The binder covered a mostly helical surface of a tetratricopeptide repeat protein from Bacillota. Its first helix lay across a mix of polar, charged and nonpolar side chains in the middle of the target chain. Its third helix met the target's hydrophobic N-terminal helix, and its fourth reached both that helix and a patch nearer the C-terminus.

Target sequence: MRFYFFASFIVFCIWLGYEIHKHRNMEAKDYEAFWDREHAANSTRRKSLDGLNYITIPVETFPFGLVPQNEQIAEYEQTIRDLAKEPVVNLTGFSNTDLKLEYGAPNIDLLSLYDQRYTTLVCTLQSWAALLYKEGQPQAARVLLEFAIDTHTDIYASYELLVRIYKEYSAEDQIAGLLPVAQQLHSLSRTRILTFLEAACPKPISDTDTGAGSQ

Starting binder, a 94-residue minibinder: MKRKAWRRIKVLIFDLESMAEKNKEDDPEFSAKLNYAIKKLKQLAEEVKEISDDEEEKKIKEELIEVLMFALYLLINKDPEFAEEIKQMIIELQ

Predicted structure:
Amino acid sequence: MRFYFFASFIVFCIWLGYEIHKHRNMEAKDYEAFWDREHAANSTRRKSLDGLNYITIPVETFPFGLVPQNEQIAEYEQTIRDLAKEPVVNLTGFSNTDLKLEYGAPNIDLLSLYDQRYTTLVCTLQSWAALLYKEGQPQAARVLLEFAIDTHTDIYASYELLVRIYKEYSAEDQIAGLLPVAQQLHSLSRTRILTFLEAACPKPISDTDTGAGSQ
Amino acid sequence: MKRKAWRRIKVLIFDLESMAEKNKEDDPEFSAKLNYAIKKLKQLAEEVKEISDDEEEKKIKEELIEVLMFALYLLINKDPEFAEEIKQMIIELQ
């Protein structure tokens, strides 16, 4: 007796091995340029960090204290208050080589810390918004999600939840406003988020098409 | 590796949790397998923060690739665009 499931997993492993091998061959063409750039980056001097796009967390507009009995929400609220006192920068689109070339090799650990705070920020905003939505506070969740998206979060679940809230409150016309923000994303999630948002947008052109067919 | 991997794991957990919840009623076996992958990713997220040497980093990278391969296998027919994203993560870790 042959187990069909086991055979399909073997085929999957062979396919995946081929895909990985194909991409490695493509990368070999850029090998010399990559190492030249890495050597240059490691020799860079310290530069000013005043030009970074520091995120200002608008704590005065955030919905603190709406569900005081929920200890997990209180923990997220405290995390956001703590982050609001610290430098936070979204560096998702930049490699460490890019950061060294732009800001100097001695700054890399500090920049990594600022970017780690950004990851904590957008993850905390998603978790807080999801719990607020579960606790019957979708308008409060929307405030958090709109801010997270304004900082160019790449968490797909944040876009999905915000679109759900827009649909529930007859605000589907606002979904299109998310497209320009998602278009600028620099992560592997960009295409999936754009496809989701484009499918979720209302179709505005049906009346024009019916007019064109009157010959 | 540490900065990109930690962020990538944290973000991926949210998206996989959403997928598992959406399929909870219609495909509970798929959701259960996905929750297993999520549990492993949560463990790996904490380990990535505590990387102390190159041997530990290699071990964590291998474990991460194994979990990503399992997630990819589960998703390839459920959500091809999400599966493509996970495939690119595996390629970048190689």
């Amino acid at each position: 007796m042959r187990f069909y499931f086991f055979a399909s997993f073997i085929v999957f492993c062979i396919w995946l091995g081929y895909e990985i091998h194909k991409h490695r061959n493509m990368e070999a063409k850029d090998y010399e340029a990559f190492w030249d750039r890495e050597h240059a980056a490691n020799s860079t001097r310290r530069k000013s960090l005043d030009g970074l796009n520091y995120i200002t967390i608008p704590v005065e507009t955030f919905p603190f204290g709406l569900v005081p009995q929920n200890e997990q929400i209180a923990e997220y609220e405290q995390t956001i208050r703590d982050l609001a006192k610290e430098p936070v920068v979204n560096l998702t689109g930049f490699s460490n080589t890019d950061l060294k070339l732009e800001y100097g090799a001695p700054n890399i650990d500090l920049l990594s810390l600022y970017d780690q705070r950004y990851t904590t920020l957008v993850c905390t905003l998603q978790s807080w918004a999801a719990l607020l939505y579960k606790e019957g506070q979708p308008q409060a969740a929307r405030v958090l999600l709109e801010f997270a998206i304004d900082t160019h979060t790449d968490i797909y679940a944040s876009y999905e939840l915000l679109v759900r809230i827009y649909k529930e409150y007859s605000a589907e016309d606002q979904i299109a406003g998310l497209l320009p923000v998602a278009q600028q994303l620099h992560s592997l999630s960009r295409t999936r988020i754009l496809t989701f948002l484009e499918a979720a947008c209302p179709k505005p052109i049906s009346d024009t098409d019916t007019g064109a067919g009157s010959q | 590796m540490k900065r990109k991997a930690w962020r990538r794991i944290k973000v991926l957990i949210f998206d996989l949790e959403s997928m598992a919840e959406k399929n909870k009623e219609d495909d509970p076996e798929f959701s259960a397998k996905l929750n297993y992958a999520i549990k492993k990713l949560k463990q790996l997220a904490e380990e990535v923060k505590e990387i102390s040497d190159d041997e530990e980093e290699k071990k964590i990278k291998e474990e991460l690739i194994e979990v990503l391969m399992f997630a990819l296998y589960l998703l390839i027919n459920k959500d091809p665009e999400f599966a493509e994203e996970i495939k690119q993560m595996i390629i970048e870790l190689q």

All structures and binding outcomes here were computed, and none was measured. Each variant was compared with its parent, the best design up to that point. Edits always refer to binder positions.

## Variant 1

When R7Y, F14N, F82W and E85A were modeled together, the complex was greatly destabilized. No reliable bound structure emerged, so only the old contacts offered clues. Binder R7 had hydrogen-bonded to target T92 and T119 and paired with D154, while binder E85 had paired with target R192. Neither tyrosine nor alanine can form a salt bridge, a plausible cost. The parent was kept.

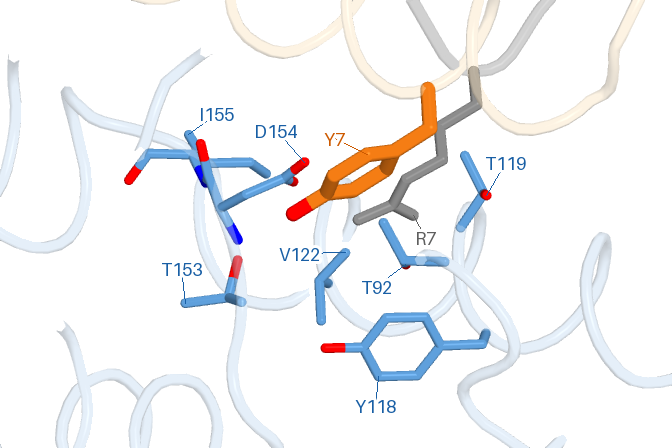
R7Y laid onto the parent's pose near target T92, T119 and D154, with the old side chain gray, the new one orange and target residues blue. In every panel, a dashed line is a polar contact in that particular model; the text counts only contacts that most of the models share.

## Variant 2

Engineered into the parent, K10R, F14K, D15E and E85H were predicted to loosen binding greatly. Again the binder could not be placed with confidence. Binder D15 had hydrogen-bonded to the backbone of target Y156 and A157 and paired with R192. Glutamate keeps the charge but may reach too far for that geometry, although the other edits could equally have been responsible.

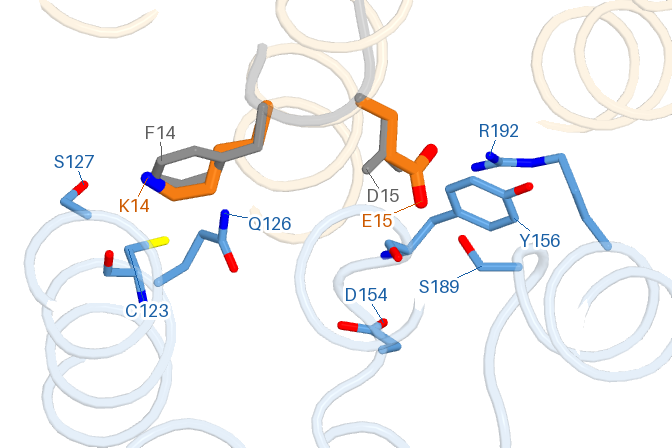
D15E and F14K laid onto the parent's pose near target C123, Q126, Y156 and R192.

## Variant 3

The variant carrying W6Y, I60V, E81L and M89W was predicted to bind more tightly than the parent. In the fourth helix, binder L81 gave up glutamate's hydrogen bond to target T195 but lay against both T195 and R192. Arginine's long stem is a reasonable partner for leucine. Binder W89 kept methionine's contact with target L188, Y6 kept T119 but not Q116, and V60 stayed off the interface. Better nonpolar packing may have helped, but no edit was isolated. This variant became the parent.

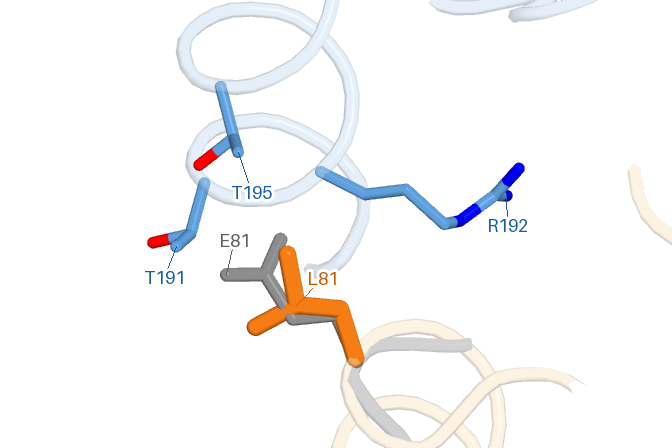
E81L beside target T191, R192 and T195.

## Variant 4

Introduced into the parent, S18N and Y73K produced no net change in predicted binding. Binder N18 preserved the hydrogen bond to target E160 and added contact with A157. In the third helix, K73 still touched target F9 but lost F12, suggesting that the aromatic ring was dispensable. Neither edit was retained.

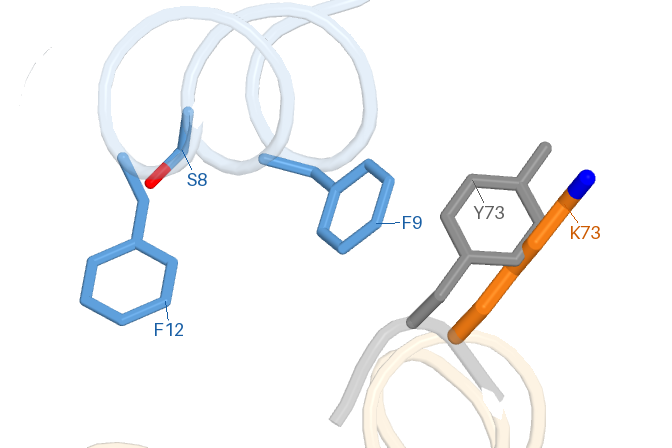
Y73K beside target S8, F9 and F12.

## Variant 5

The complex bearing Y6W, F82A, K87L and I90S was likely looser than the parent's, according to the model. Binder L87 lost lysine's salt bridge to target E19 and its contact with W15. Binder A82 still met target R192 with a much smaller side chain, S90 lost a marginal contact, and W6 regained target Q116. The binder also shifted, and its D15 lost hold of target Y156. Shrinking the fourth helix's side chains may have unsettled the fit.

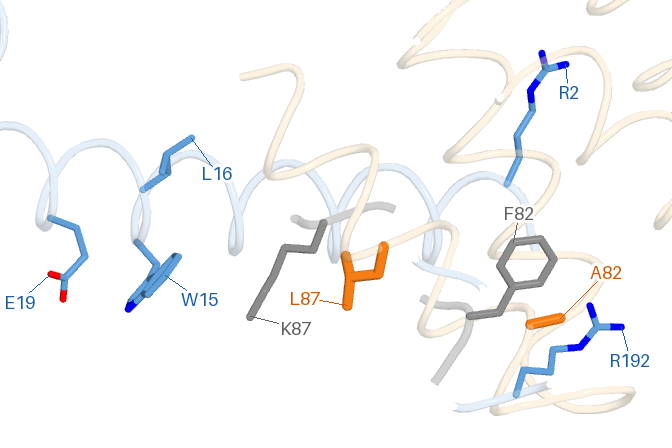
K87L and F82A with target W15, E19 and R192.

## Variant 6

When Y6R, M69H, N77T and P80L were modeled, the complex was destabilized. Binder R6 no longer rested on target T119, and H69 lost methionine's contact with target L16, a nonpolar partner less suited to histidine. Binder L72 also left L16. Positions 77 and 80 made no lasting contact before or after, though effects on the fold remained possible.

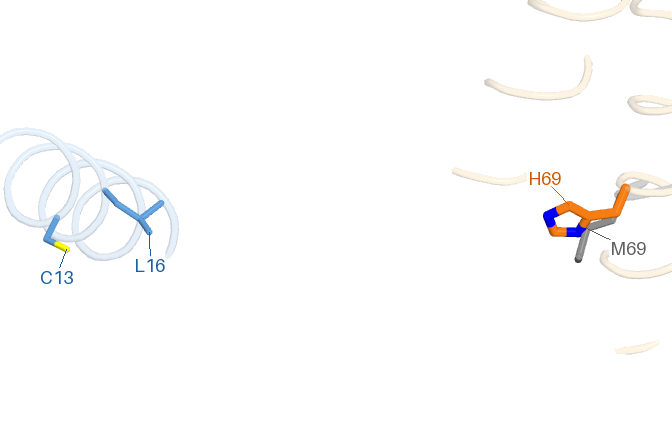
M69H near target C13 and L16.

## Variant 7

Engineered into the parent, R3F, Y6Q, K22E and I76M loosened predicted binding. Binder R3 had hydrogen-bonded to target N96 and the F94 backbone and paired with D115. Phenylalanine occupied the same site without those polar bonds. Binder E22 turned a salt bridge with target E160 into a meeting of like charges. Binder Q6 only grazed target Q116, and M76 kept F12 but lost W15. Any of these losses could have contributed.

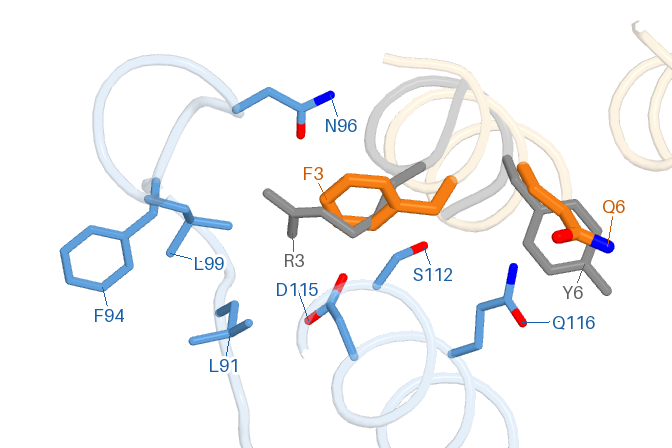
R3F and Y6Q with target F94, N96, S112, D115 and Q116.

## Variant 8

The R8E and F14Q variant was predicted to bind more tightly than the parent. Binder Q14 kept phenylalanine's contacts with target C123, Q126 and I155, and its amide added a hydrogen bond to S127, a sensible match for a partly polar site. Binder E8 drew back from target L188. Elsewhere, binder E21 gained a salt bridge to target K134 and R3 bonded to the L91 backbone, while binder S18 lost its bond to target E160. The gain could not be divided between the edits, and both passed into the new parent.

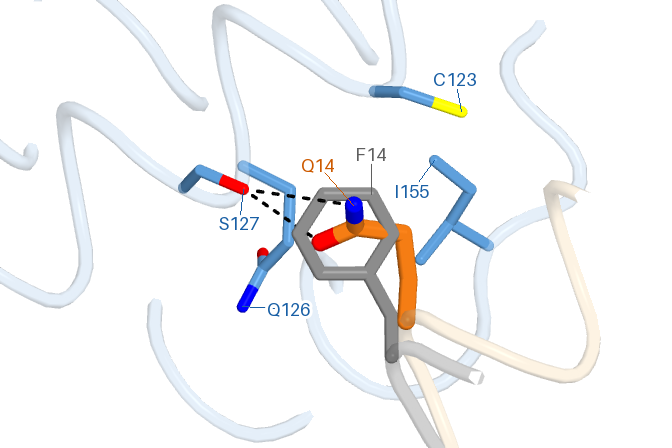
F14Q among target C123, Q126, S127 and I155.

## Variant 9

Introduced into the parent, E66A and Y73A left computed binding about where it was. Binder position 66 had no lasting contact either way. Alanine at 73 abandoned target F9 and F12 at no evident cost, showing that a visible contact need not contribute much. The parent was kept.

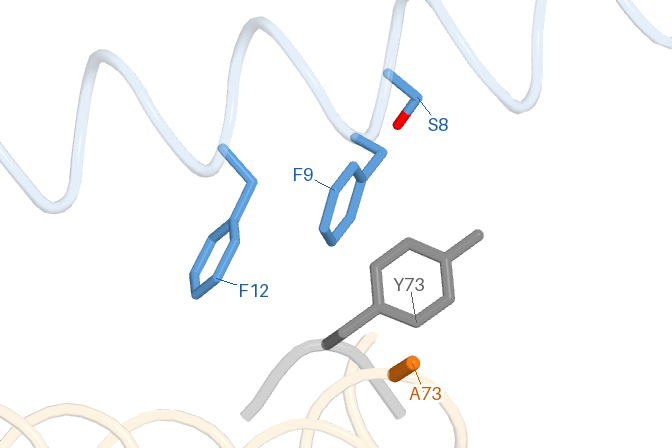
Y73A near target S8, F9 and F12.

## Variant 10

With Q14L, E66Y, F82Q and E85I, the predicted complex was far looser than the parent's. Binder I85 touched target L188 and R192 but could not replace glutamate's salt bridge, and a new hydrogen bond from binder Q82 to R192 did not rescue the variant. Binder L14 lost the bond to target S127, Y66 only brushed target F9, and R7 lost hydrogen bonds to target D115 and T119. As in variants 1 and 2, removing E85 accompanied a large loss, suggesting that its charge mattered.

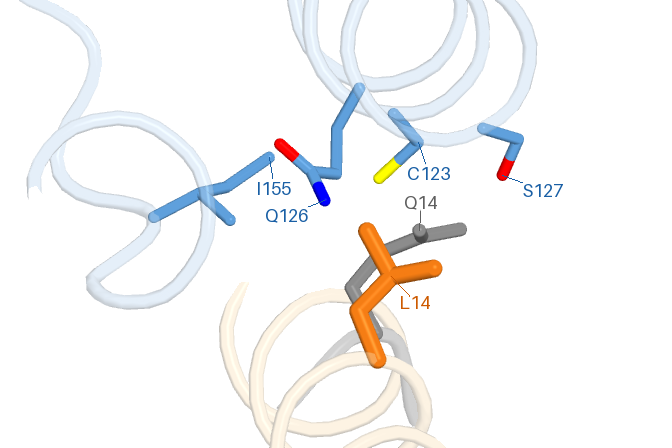
Q14L among target C123, Q126, S127 and I155.

## Variant 11

When V11M and F82Y were modeled, the complex was destabilized. Compact binder V11 had sat against target D154 and I155. The longer methionine kept I155 but reached toward T119 and V122, and neighboring binder R7 lost its bond to the target D115 backbone. Crowding was one possible explanation. Binder Y82 met target R192 as phenylalanine had, so the contacts did not reveal any effect of its hydroxyl.

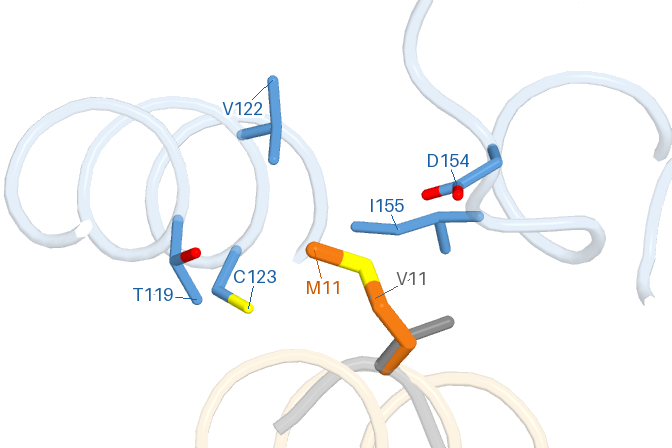
V11M with target T119, V122, D154 and I155.

## Variant 12

Engineered into the parent, R3V, R7L, S18L and K49Y were predicted to weaken binding severely. Both binder arginines had paired with target D115 and hydrogen-bonded to the surrounding surface. Binder V3 hardly reached the target, L7 offered only nonpolar contact, and the whole binder shifted. Binder L18 gained contact with target Y156, A157 and E160, while position 49 stayed peripheral. Losing the arginine network was the likeliest cause.

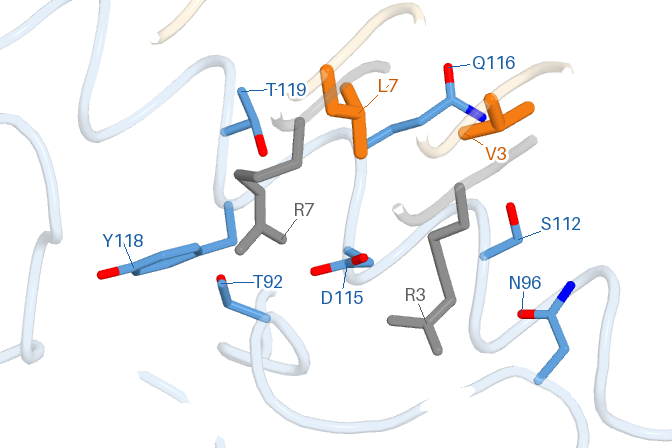
R7L and R3V with target T92, N96, D115 and T119.

## Variant 13

The Y6K and D15T variant was predicted to bind far less tightly than the parent, and no dependable bound arrangement was found. The edits removed the binder ring resting on target Q116 and T119, along with the carboxylate linking target Y156, A157 and R192. Threonine is uncharged and cannot pair with arginine. Earlier replacements of Y6 had accompanied milder losses, which pointed toward D15 without proving it.

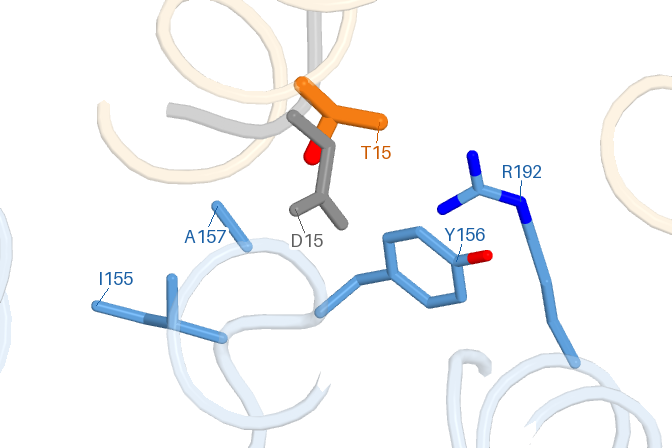
D15T near target I155, Y156, A157 and R192.

## Variant 14

Introduced into the parent, Y6W, Q14A, S18A and E66A produced no net change in modeled binding. Binder W6 covered target Q116 and T119 as tyrosine had. Binder A14 kept only target I155, so the S127 hydrogen bond appeared dispensable, at least in this combination. Positions 18 and 66 had little contact to lose. Binder R7 switched its salt bridge from target D115 to D154. These edits were not retained.

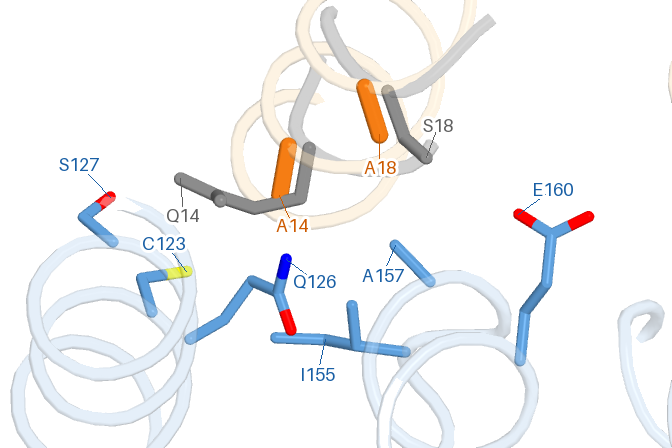
Q14A and S18A with target S127, I155, A157 and E160.

## Variant 15

The complex bearing K22F and L72F was predicted to be about as tight as the parent's. Binder F22 gave up the salt bridge to target E160 and merely skimmed R164, while F72 kept target F12 but lost L16. Neither lost contact seemed essential, and the parent stood.

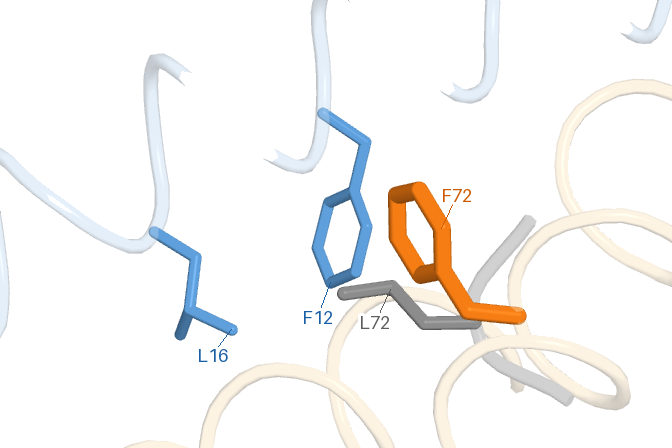
L72F beside target F12 and L16.

## Variant 16

When Q14M, Y73A, N77D and I91R were modeled, the complex was essentially unaffected. Binder M14, flexible and unbranched like glutamine, kept target C123, Q126 and I155 without bonding to S127. Binder A73 again left target F9 and F12, R91 lost isoleucine's contact with target H23, and D77 stayed clear. The parent was kept.

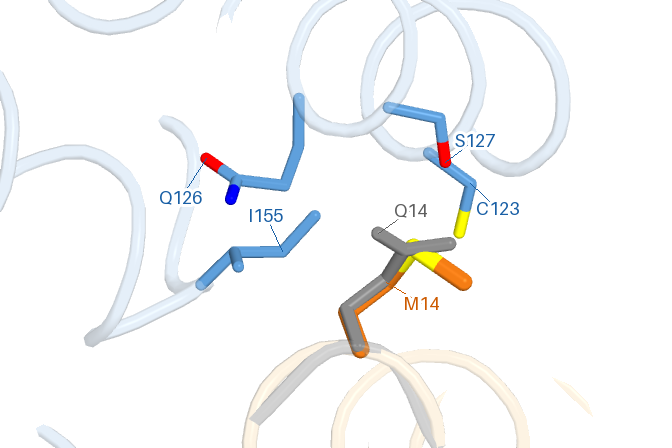
Q14M among target C123, Q126, S127 and I155.

## Variant 17

Engineered into the parent, K4E, Q14M, E17Q and K87L preserved predicted binding without improving it. Binder M14 behaved as before, E4 lightly touched target F94 and S95, and Q17 made no lasting contact. Binder L87 again lost the salt bridge to target E19, so that loss alone probably did not explain variant 5. The parent remained in place.

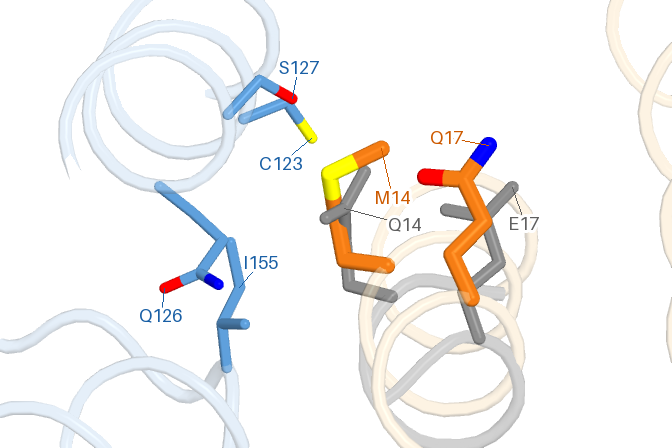
Q14M and E17Q near target C123, Q126, S127 and I155.

## Variant 18

The Q14Y and I76Y variant was predicted to bind far less tightly than the parent. Binder Y14 hydrogen-bonded to target S127 and the C123 backbone but left I155, while Y76 made fuller contact with target F12 and W15. Meanwhile, binder R7 traded target D115 for D154, an exchange tolerated in variant 14. The added bulk may have strained the fit, but the contacts did not clearly explain so large a loss.

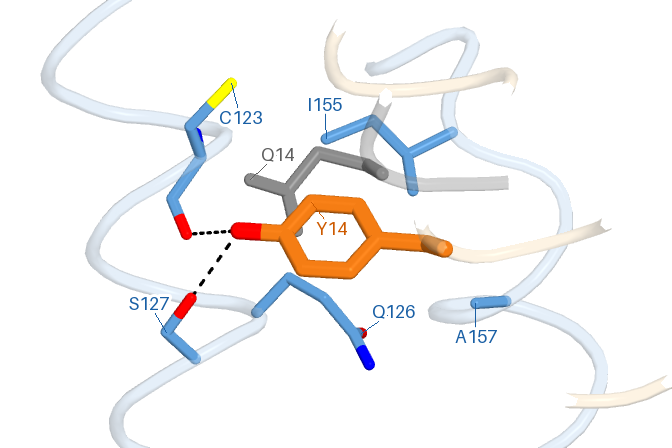
Q14Y with target C123, Q126, S127 and I155.

## What this target wanted

The best design was variant 8, carrying W6Y, R8E, F14Q, I60V, E81L and M89W. It was predicted to bind far better than the starting binder, with a confidently modeled interface.

Final binder: MKRKAYREIKVLIQDLESMAEKNKEDDPEFSAKLNYAIKKLKQLAEEVKEISDDEEEKKVKEELIEVLMFALYLLINKDPLFAEEIKQWIIELQ

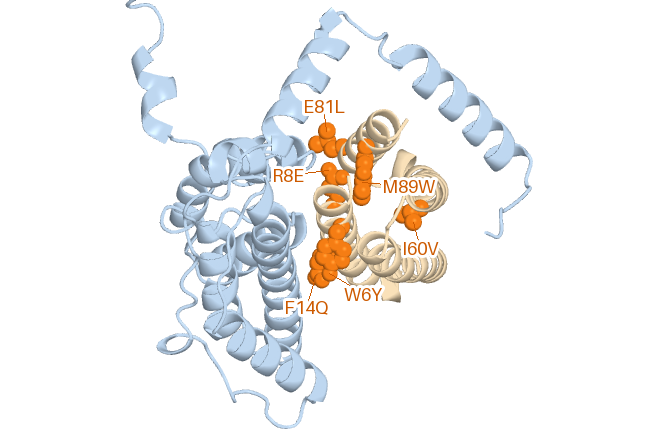
The final complex, with the target pale blue, the binder pale orange and side chains differing from the start as orange spheres.

Because edits came in groups, the lessons for single positions were inferences. The predictions favored keeping charged anchors on the binder: arginines at 3 and 7 for the polar surface around target D115, aspartate at 15 for the target Y156 and A157 backbone and R192, and glutamate at 85, also for R192. Around these they favored tyrosine or tryptophan at 6, compact valine at 11, methionine at 69, isoleucine at 76 and phenylalanine at 82. Leucine at 81 and tryptophan at 89, against target R192, T195 and L188, arrived together in a predicted gain.

Binder position 14 accepted glutamine, methionine or alanine, and positions 18, 22, 66, 72, 73, 87 and 91 each tolerated some substitution. The predictions argued against removing the charged anchors, placing an acid opposite target E160, or adding bulk at binder positions 11 and 76 or a tyrosine at 14 simply to gain contacts.